# Nanobody designs against a Roseovarius CsgBAC operon regulator

The target was the CsgBAC operon transcriptional regulatory protein from Roseovarius, possibly a single domain of it.

Target sequence: MLPDPEPSEANDIANACQSKPSKLKAHNAAVIAKLTAREFQIMDFIAKGERNKTIARLLGLSEHTIKLHVHNIFGKIGVDNRTSAARWYLSKNAQLEIE

Starting nanobody, numbered sequentially along the chain: QVQLVESGGGLVQAGDSLRLSCAASGRTSSSDNMGWFRQALGKEREFVAVIFGSYDFTYYTDSVKGRFTISRDNAKNTVYLQMNSLKPEDTAVYYCARLNPDSDYPIYEEEAYHYWGQGTQVTVSS

Folding the sequences together gives this model.
């Protein structure tokens, strides 16, 4: 007699115990709270694939100012390159939360 | 200039849902970044939610996460706040506001917003 408990319940419990997304969401919320409106504007352009020179022209700022914003954004969200920053920004849409 | 008009408020019971709307009129040049704030009687106005950018990036204050959803319809220049599982502590005047894209303030700060609606009352009874 091998009355296995329902394997799906054990899997559900294991998935619930891996609350990595919950801790990541709490950390990201604290990071998001520190980002300024201007930084979000620049991140939206980064996600569109615009280069710093183009962003500077569109916003009426110097390319140096844009570079400083990008550096600060990367530090705040914990990335070291533009592709990762775009990915971070896009992953905060609700549709990516399920994964 | 830009006028923001909230609607959809009312009196409901705890556990009910409401959907607030914020219609923008005047200039129509952007699917502008919009937020919701609320002010309970005797309290400071507090941030609730914001929707930002071409990819509808959203951010919520902790007390409403999982219950409230901000969305928008750019064709109608309208932003929505779907409020589910309402609690008495959600009772407040709800304001929509338009984010100032040039602001150096964090997006949860009132100072980051430069146009405000007149507000709509939401009352949640026990």
């Amino acid at each position: 007699m091998l009355p296995d408990p329902e394997p799906s319940e054990a899997n559900d419990i294991a998935n619930a115990c891996q609350s990595k997304p919950s801790k990541l969401k709490a950390h990201n919320a604290a990071v998001i709270a520190k980002l300024t409106a201007r930084e979000f504007q620049i991140m939206d352009f980064i996600a569109k694939g615009e280069r710093n020179k183009t962003i500077a022209r569109l916003l009426g700022l110097s390319e140096h100012t844009i570079k400083l914003h990008v550096h600060n954004i990367f530090g705040k969200i914990g990335v070291d390159n533009r592709t990762s920053a775009a990915r971070w920004y896009l992953s905060k849409n609700a549709q990516l939360e399920i994964e | 200039q830009v006028q923001l008009v909230e609607s959809g408020g009312g009196l409901v019971q705890a556990g009910d849902s409401l959907r607030l709307s914020c219609a923008a009129s005047g200039r129509t040049s952007s699917s502008d970044n919009m937020g919701w704030f609320r002010q309970a009687l005797g309290k400071e106005r507090e941030f609730v939610a914001v929707i930002f950018g071409s990819y509808d990036f959203t951010y919520y204050t902790d007390s409403v996460k999982g219950r409230f959803t901000i969305s928008r319809d750019n064709a109608k220049n309208t932003v929505y706040l779907q409020m589910n599982s309402l609690k008495p502590e959600d009772t407040a005047v709800y304001y929509c506001a338009r984010l100032n894209p040039d602001s150096d303030y964090p997006i949860y700060e009132e100072e980051a917003y430069h146009y405000w609606g007149q507000g709509t009352q939401v009352t949640v009874s026990s």

All structures and binding effects described here were predicted by computation, and none is an experimental measurement.

## Design 1: G53L + F57Y

With G53L + F57Y in CDR2, predicted binding was much weaker than for the starting nanobody. Binder Gly53 had only grazed target Asp44 and Tyr89, while Phe57 had rested against target Ile32, Phe40, Tyr89 and Lys92. The mutant could not be placed reliably on the target, so neither the added bulk nor the new hydroxyl could be singled out.

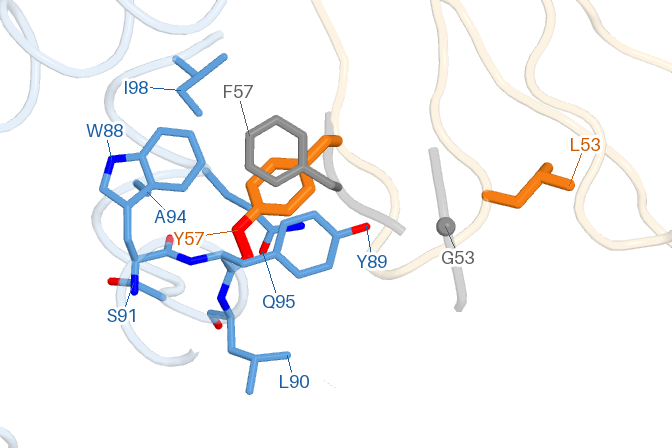
G53L + F57Y near target Trp88, Tyr89 and Leu90, with old side chains gray, new ones orange and target residues blue. Each close-up shows one of several predicted models, with close polar atoms joined by dashes; the text counts only contacts that most of the models share.

## Design 2: S54G + Y59M

S54G + Y59M weakened predicted binding. In CDR2, Gly54 kept the backbone hydrogen bond to target Asp44 but lacked the hydroxyl through which Ser54 had bonded to target Asp44 and Lys48. Met59 still touched target Ile32, and binder Pro101 gained a backbone hydrogen bond to target Arg38. The missing hydroxyl was a plausible cause, though it was not tested alone.

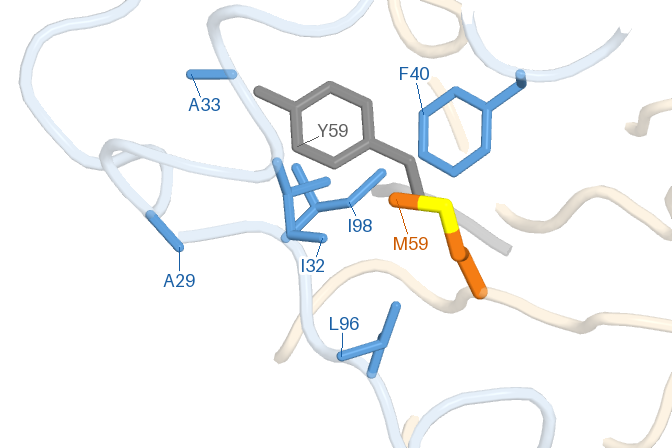
Y59M beside target Ala29, Ile32, Ala33 and Phe40.

## Design 3: P101E + I107Y

The CDR3 pair P101E + I107Y gave much weaker predicted binding. Pro101 had lain at the fringe of target Ala37, Arg38 and Gln41, and Ile107 had nestled against target Ala37 and Phe40. No trustworthy complex emerged. Losing proline's rigidity or crowding the isoleucine site might each have contributed.

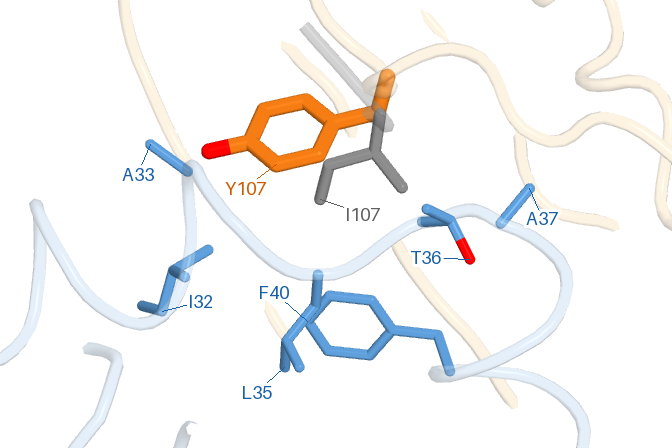
I107Y among target Ile32, Leu35, Ala37 and Phe40.

## Design 4: G53S

G53S alone made predicted binding much weaker, and the binding mode became uncertain. Since glycine made so little contact with target Asp44 and Tyr89, its value probably lay in leaving room or in permitting a backbone turn that even serine disfavors.

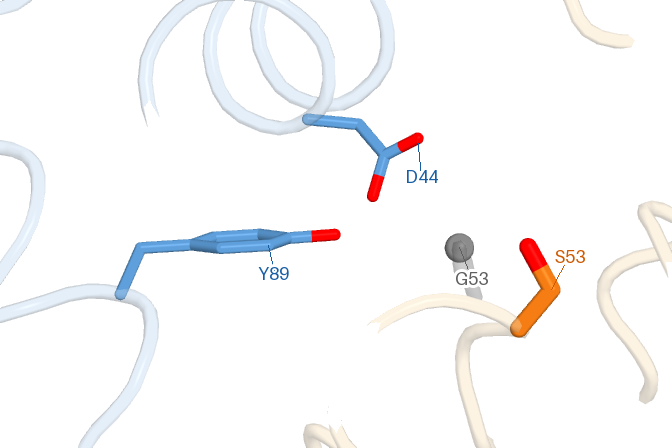
G53S next to target Asp44 and Tyr89.

## Design 5: Y59I

Predicted binding was essentially unchanged by Y59I. Isoleucine preserved the contact with target Ile32 and added target Phe40, while binder Tyr108 formed a hydrogen bond to the backbone of target Ala33. The aromatic ring thus seemed dispensable here, but the extra contacts brought no clear benefit. The starting nanobody remained the current lead.

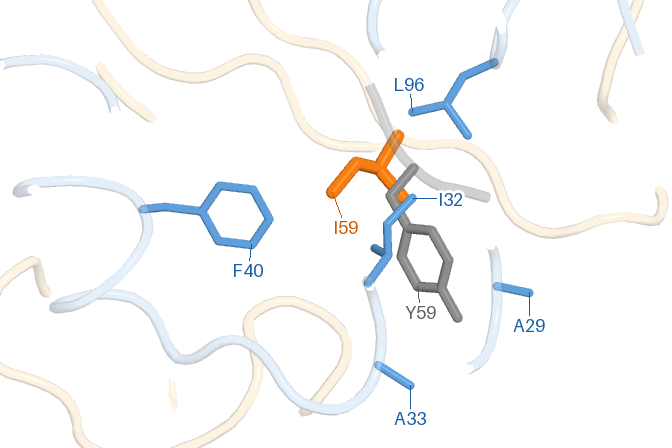
Y59I facing target Ala29, Ile32, Ala33 and Phe40.

## Design 6: G53Y + Y59W

For G53Y + Y59W, predicted binding was much weaker. The mutations put large rings beside target Asp44 and Tyr89 and beside target Ile32, respectively, and left no dependable model of the complex. Given the G53S result, losing Gly53 could have been enough, so little was learned about tryptophan.

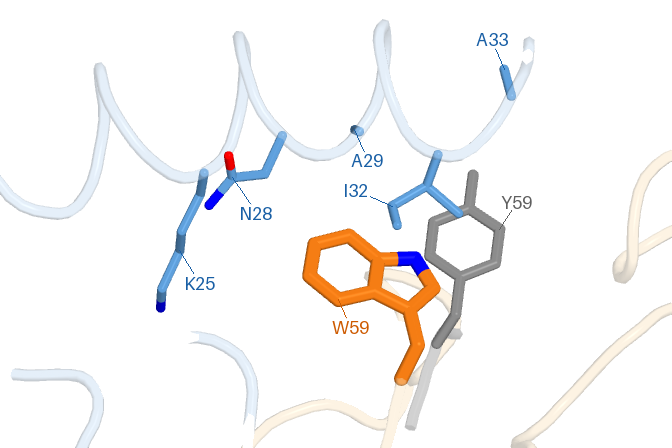
Y59W near target Asn28, Ala29, Ile32 and Ala33.

## Design 7: F52Y + D104G

F52Y + D104G led to weaker predicted binding. In CDR2, Tyr52 retained phenylalanine's contacts with target Phe40 and Gln41 and added a hydrogen bond to the Gln41 backbone. In CDR3, Asp104 had skimmed target Thr36 and Arg38, whereas glycine reached only Thr36; binder Ile107 also lost target Ala37. The new hydrogen bond may not have repaid the cost of burying a hydroxyl, or glycine may have loosened the loop.

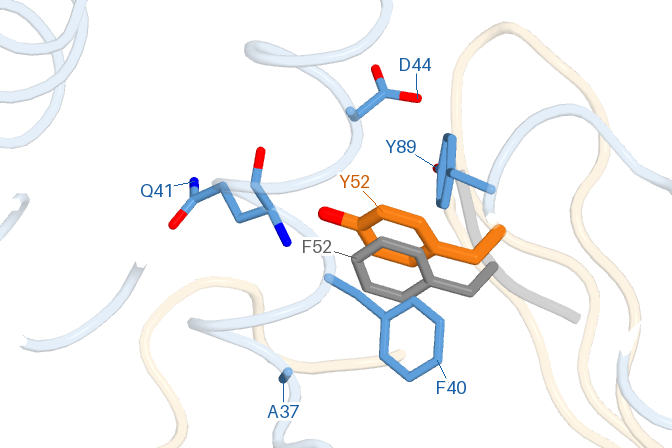
F52Y alongside target Phe40, Gln41 and Asp44.

## Design 8: Y55I + S103G

Predicted binding was also weaker with Y55I + S103G. The CDR2 residue Tyr55 had spanned target Ala47, Lys48, Tyr89 and Leu90. Isoleucine gave up Ala47 and Lys48, picked up Lys92, and moved the backbone hydrogen bond from target Asn93 to Lys92. Binder Ser54 lost its bond to Lys48 too. Gly103 in CDR3 preserved the backbone pairing with target Arg38, so the contacts pointed more toward the missing ring.

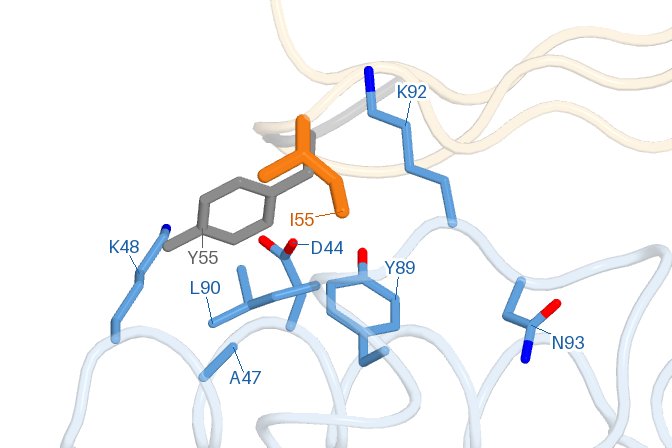
Y55I among target Ala47, Lys48, Tyr89, Leu90 and Lys92.

## Design 9: D102S

D102S in CDR3 made predicted binding stronger. Aspartate had only brushed target Arg38 and Gln41, and serine brushed Arg38 alone. The gains lay elsewhere: binder Tyr55 met target Asp44, Pro101 met target Gln41, and Tyr108 hydrogen-bonded to the backbone of target Ala33. Removing a charge with no firm partner may have let the loop settle. This design became the current lead.

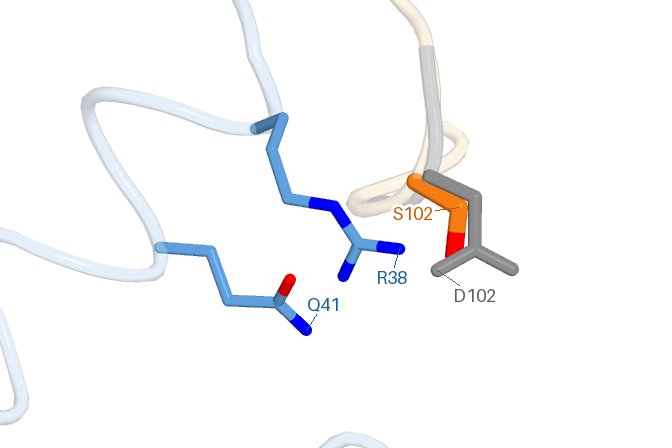
D102S near target Arg38 and Gln41.

## Design 10: G53Y + S102Q

Against the current lead, G53Y + S102Q showed much weaker predicted binding. Tyr53 reached target Lys48, Gln102 made a backbone hydrogen bond to target Arg38, and binder Asn33 bonded to target Gln41. However, the neighboring CDR2 residues suffered: Phe52 lost target Gln41, Ser54 its bond to Lys48, and Tyr55 its contact with Asp44. This fitted the idea that a side chain at position 53 disturbs the loop.

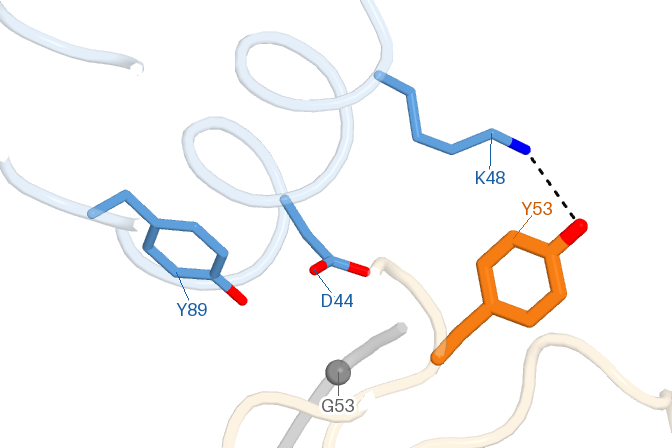
G53Y beside target Asp44, Lys48 and Tyr89.

## Design 11: F52I + Y55F

Stronger predicted binding followed F52I + Y55F. Ile52 held target Phe40 but released Gln41. Phe55 kept tyrosine's contacts with target Asp44, Ala47, Lys48 and Leu90 and also engaged Tyr89. Binder Phe57 exchanged target Lys92 for His27 and Trp88, and Ile107 reached target Ile32, although Tyr108 lost its hydrogen bond to Ala33.

The nonpolar surfaces appeared to fit together better, but the benefit could not be assigned to either mutation. Both joined D102S in the current lead.

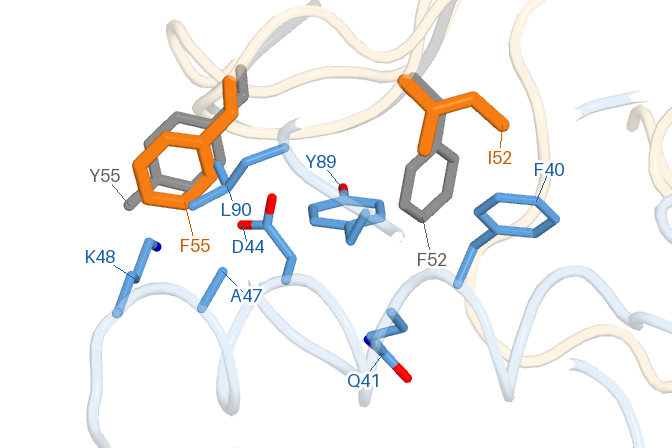
F52I + Y55F against target Phe40, Asp44, Ala47, Lys48, Tyr89 and Leu90.

## Design 12: S54K + Y105N

S54K + Y105N left predicted binding much weaker. Lys54 kept the backbone bond to target Asp44, but serine's side-chain hydrogen bonds gave way to simple contact with target Lys48, bringing like charges together. Asn105 in CDR3 maintained the backbone pairing with target Ala37. As with S54G, the lost hydroxyl was a likely factor, although Tyr105 may also have supported its loop.

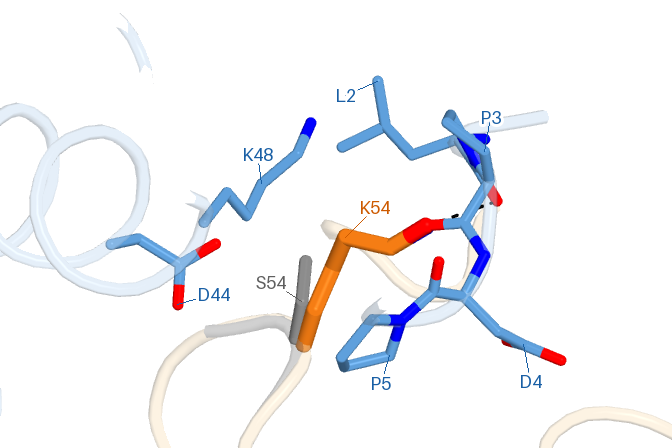
S54K near target Asp44 and Lys48, with the old binder laid onto the new pose.

## Design 13: F55I + Y59Q

Predicted binding became much weaker with F55I + Y59Q. Ile55 covered only target Tyr89 and Leu90, abandoning Asp44, Ala47 and Lys48, and Gln59 kept target Ile32 but not Ala29. Binder Ser54 lost its bond to target Lys48, Phe57 its contact with His27, and Pro101 its backbone pairing with Arg38. New CDR3 contacts with target Lys34 and Leu35 did not compensate. Again, isoleucine seemed unable to bridge the surface that a ring had covered.

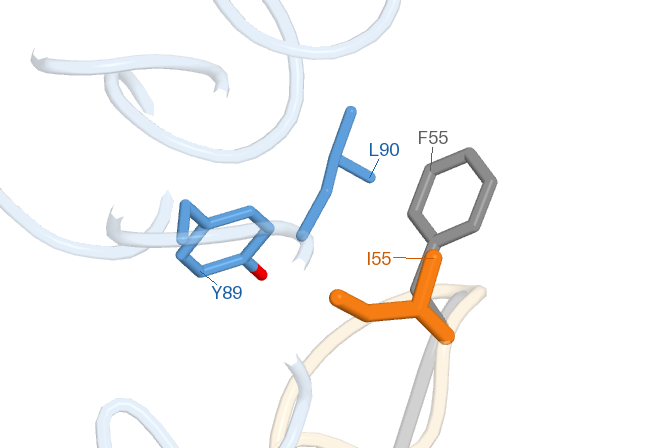
F55I by target Tyr89 and Leu90, with the old binder laid onto the new pose.

## Design 14: S103Y

The single mutation S103Y produced much weaker predicted binding. Serine's backbone pairing with target Arg38 disappeared, and tyrosine made only glancing contact with target Ala37. Binder Asp104 gained a hydrogen bond to target Thr36, to little avail. Because glycine had preserved the pairing, position 103 probably needed a small residue to keep its main chain close to the target.

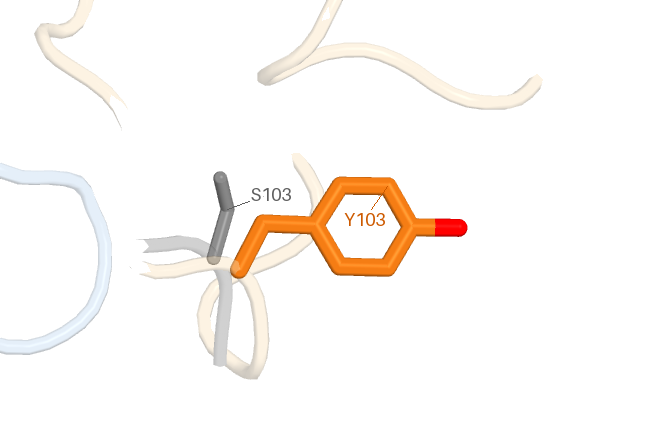
S103Y with the old binder laid onto the new pose and no target residue near enough to draw.

## Design 15: N33S + E109A

N33S + E109A strengthened predicted binding. Neither binder position, 33 in CDR1 or 109 in CDR3, touched the target consistently before or after, so the contacts did not explain the result. Both mutations were carried into the current lead.

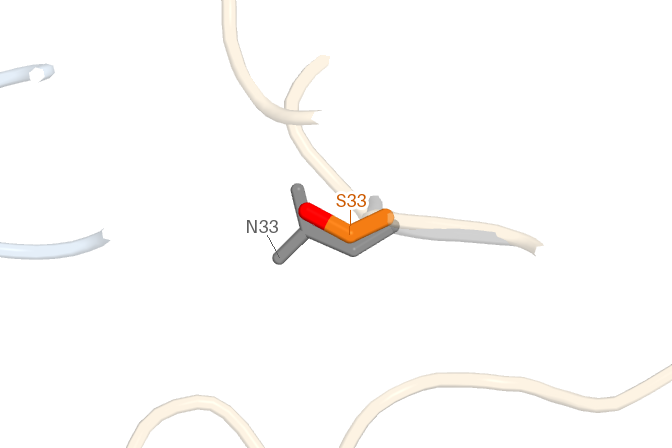
N33S, with no target residue near enough to draw.

## Design 16: Y59L + P101F

With Y59L + P101F, predicted binding was much weaker. Leu59 retained target Ile32 but lost Ala29, while Phe101 kept proline's backbone bond to target Arg38 and its contact with Gln41. The nanobody shifted, with Phe57 leaving target His27 and Ile107 trading target Ile32 for Ala37. Isoleucine had been tolerated at position 59, which cast some suspicion on the loss of proline without proving it responsible.

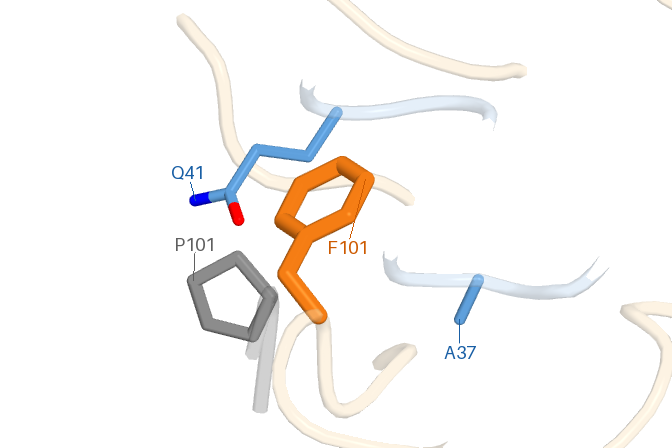
P101F next to target Ala37 and Gln41.

## Design 17: I52L + I107S

I52L + I107S resulted in much weaker predicted binding. Leu52 still met target Phe40, but Ser107 gave up isoleucine's hold on target Ile32 and Phe40 and merely grazed Leu35. The nanobody moved, and Phe57 lost target His27, Phe40 and Trp88. Fresh contacts with target Lys92, Ala33 and Ala37 did not make up the difference. A small polar side chain probably left the hydrophobic patch poorly covered, though I52L may have contributed.

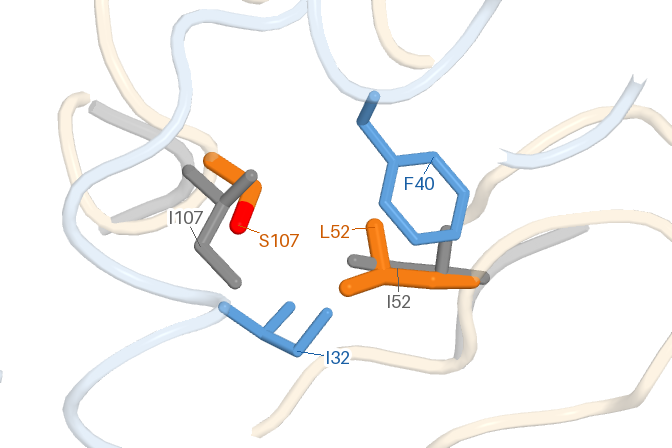
I52L + I107S near target Ile32 and Phe40, with the old binder laid onto the new pose.

## The final design

Design 15 was the best overall, carrying N33S + F52I + Y55F + D102S + E109A. Its predicted binding was much stronger than that of the starting nanobody, and its interface was modelled with confidence.

Final sequence: QVQLVESGGGLVQAGDSLRLSCAASGRTSSSDSMGWFRQALGKEREFVAVIIGSFDFTYYTDSVKGRFTISRDNAKNTVYLQMNSLKPEDTAVYYCARLNPSSDYPIYAEEAYHYWGQGTQVTVSS

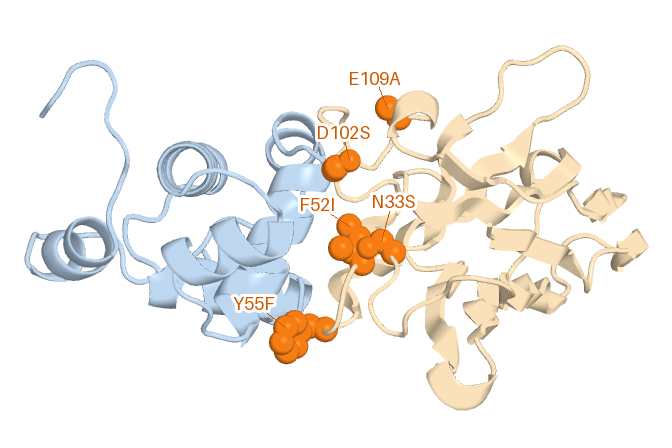
The final complex, with the target pale blue, the binder pale orange and side chains that differ from the start as orange spheres.

## What the predictions favored for this target

The predictions favored nonpolar coverage of the helical target surface around Ile32, Phe40, Trp88 and Tyr89, supplied by binder Ile52, Phe57 and Ile107. Binder position 59 accepted tyrosine or isoleucine at the edge of this patch. At position 55, an aromatic ring bridged target Ala47 and Lys48 to Tyr89 and Leu90, next to the Ser54 hydroxyl that bonded target Asp44 and Lys48.

CDR3 contributed main-chain hydrogen bonds, from Pro101 and Ser103 to target Arg38 and from Tyr105 to target Ala37, while Leu99 and Tyr108 rested on target Ala37 and Ala33. Serine was preferred to aspartate at binder position 102.

The clearest things to avoid, each tested alone, were replacing Gly53 and putting a bulky ring at position 103. Designs that replaced Ser54, Pro101 or Ile107, or removed the ring at position 55, also had weaker predicted binding, though always alongside another mutation. An extra hydrogen bond or contact did not by itself signal stronger predicted binding.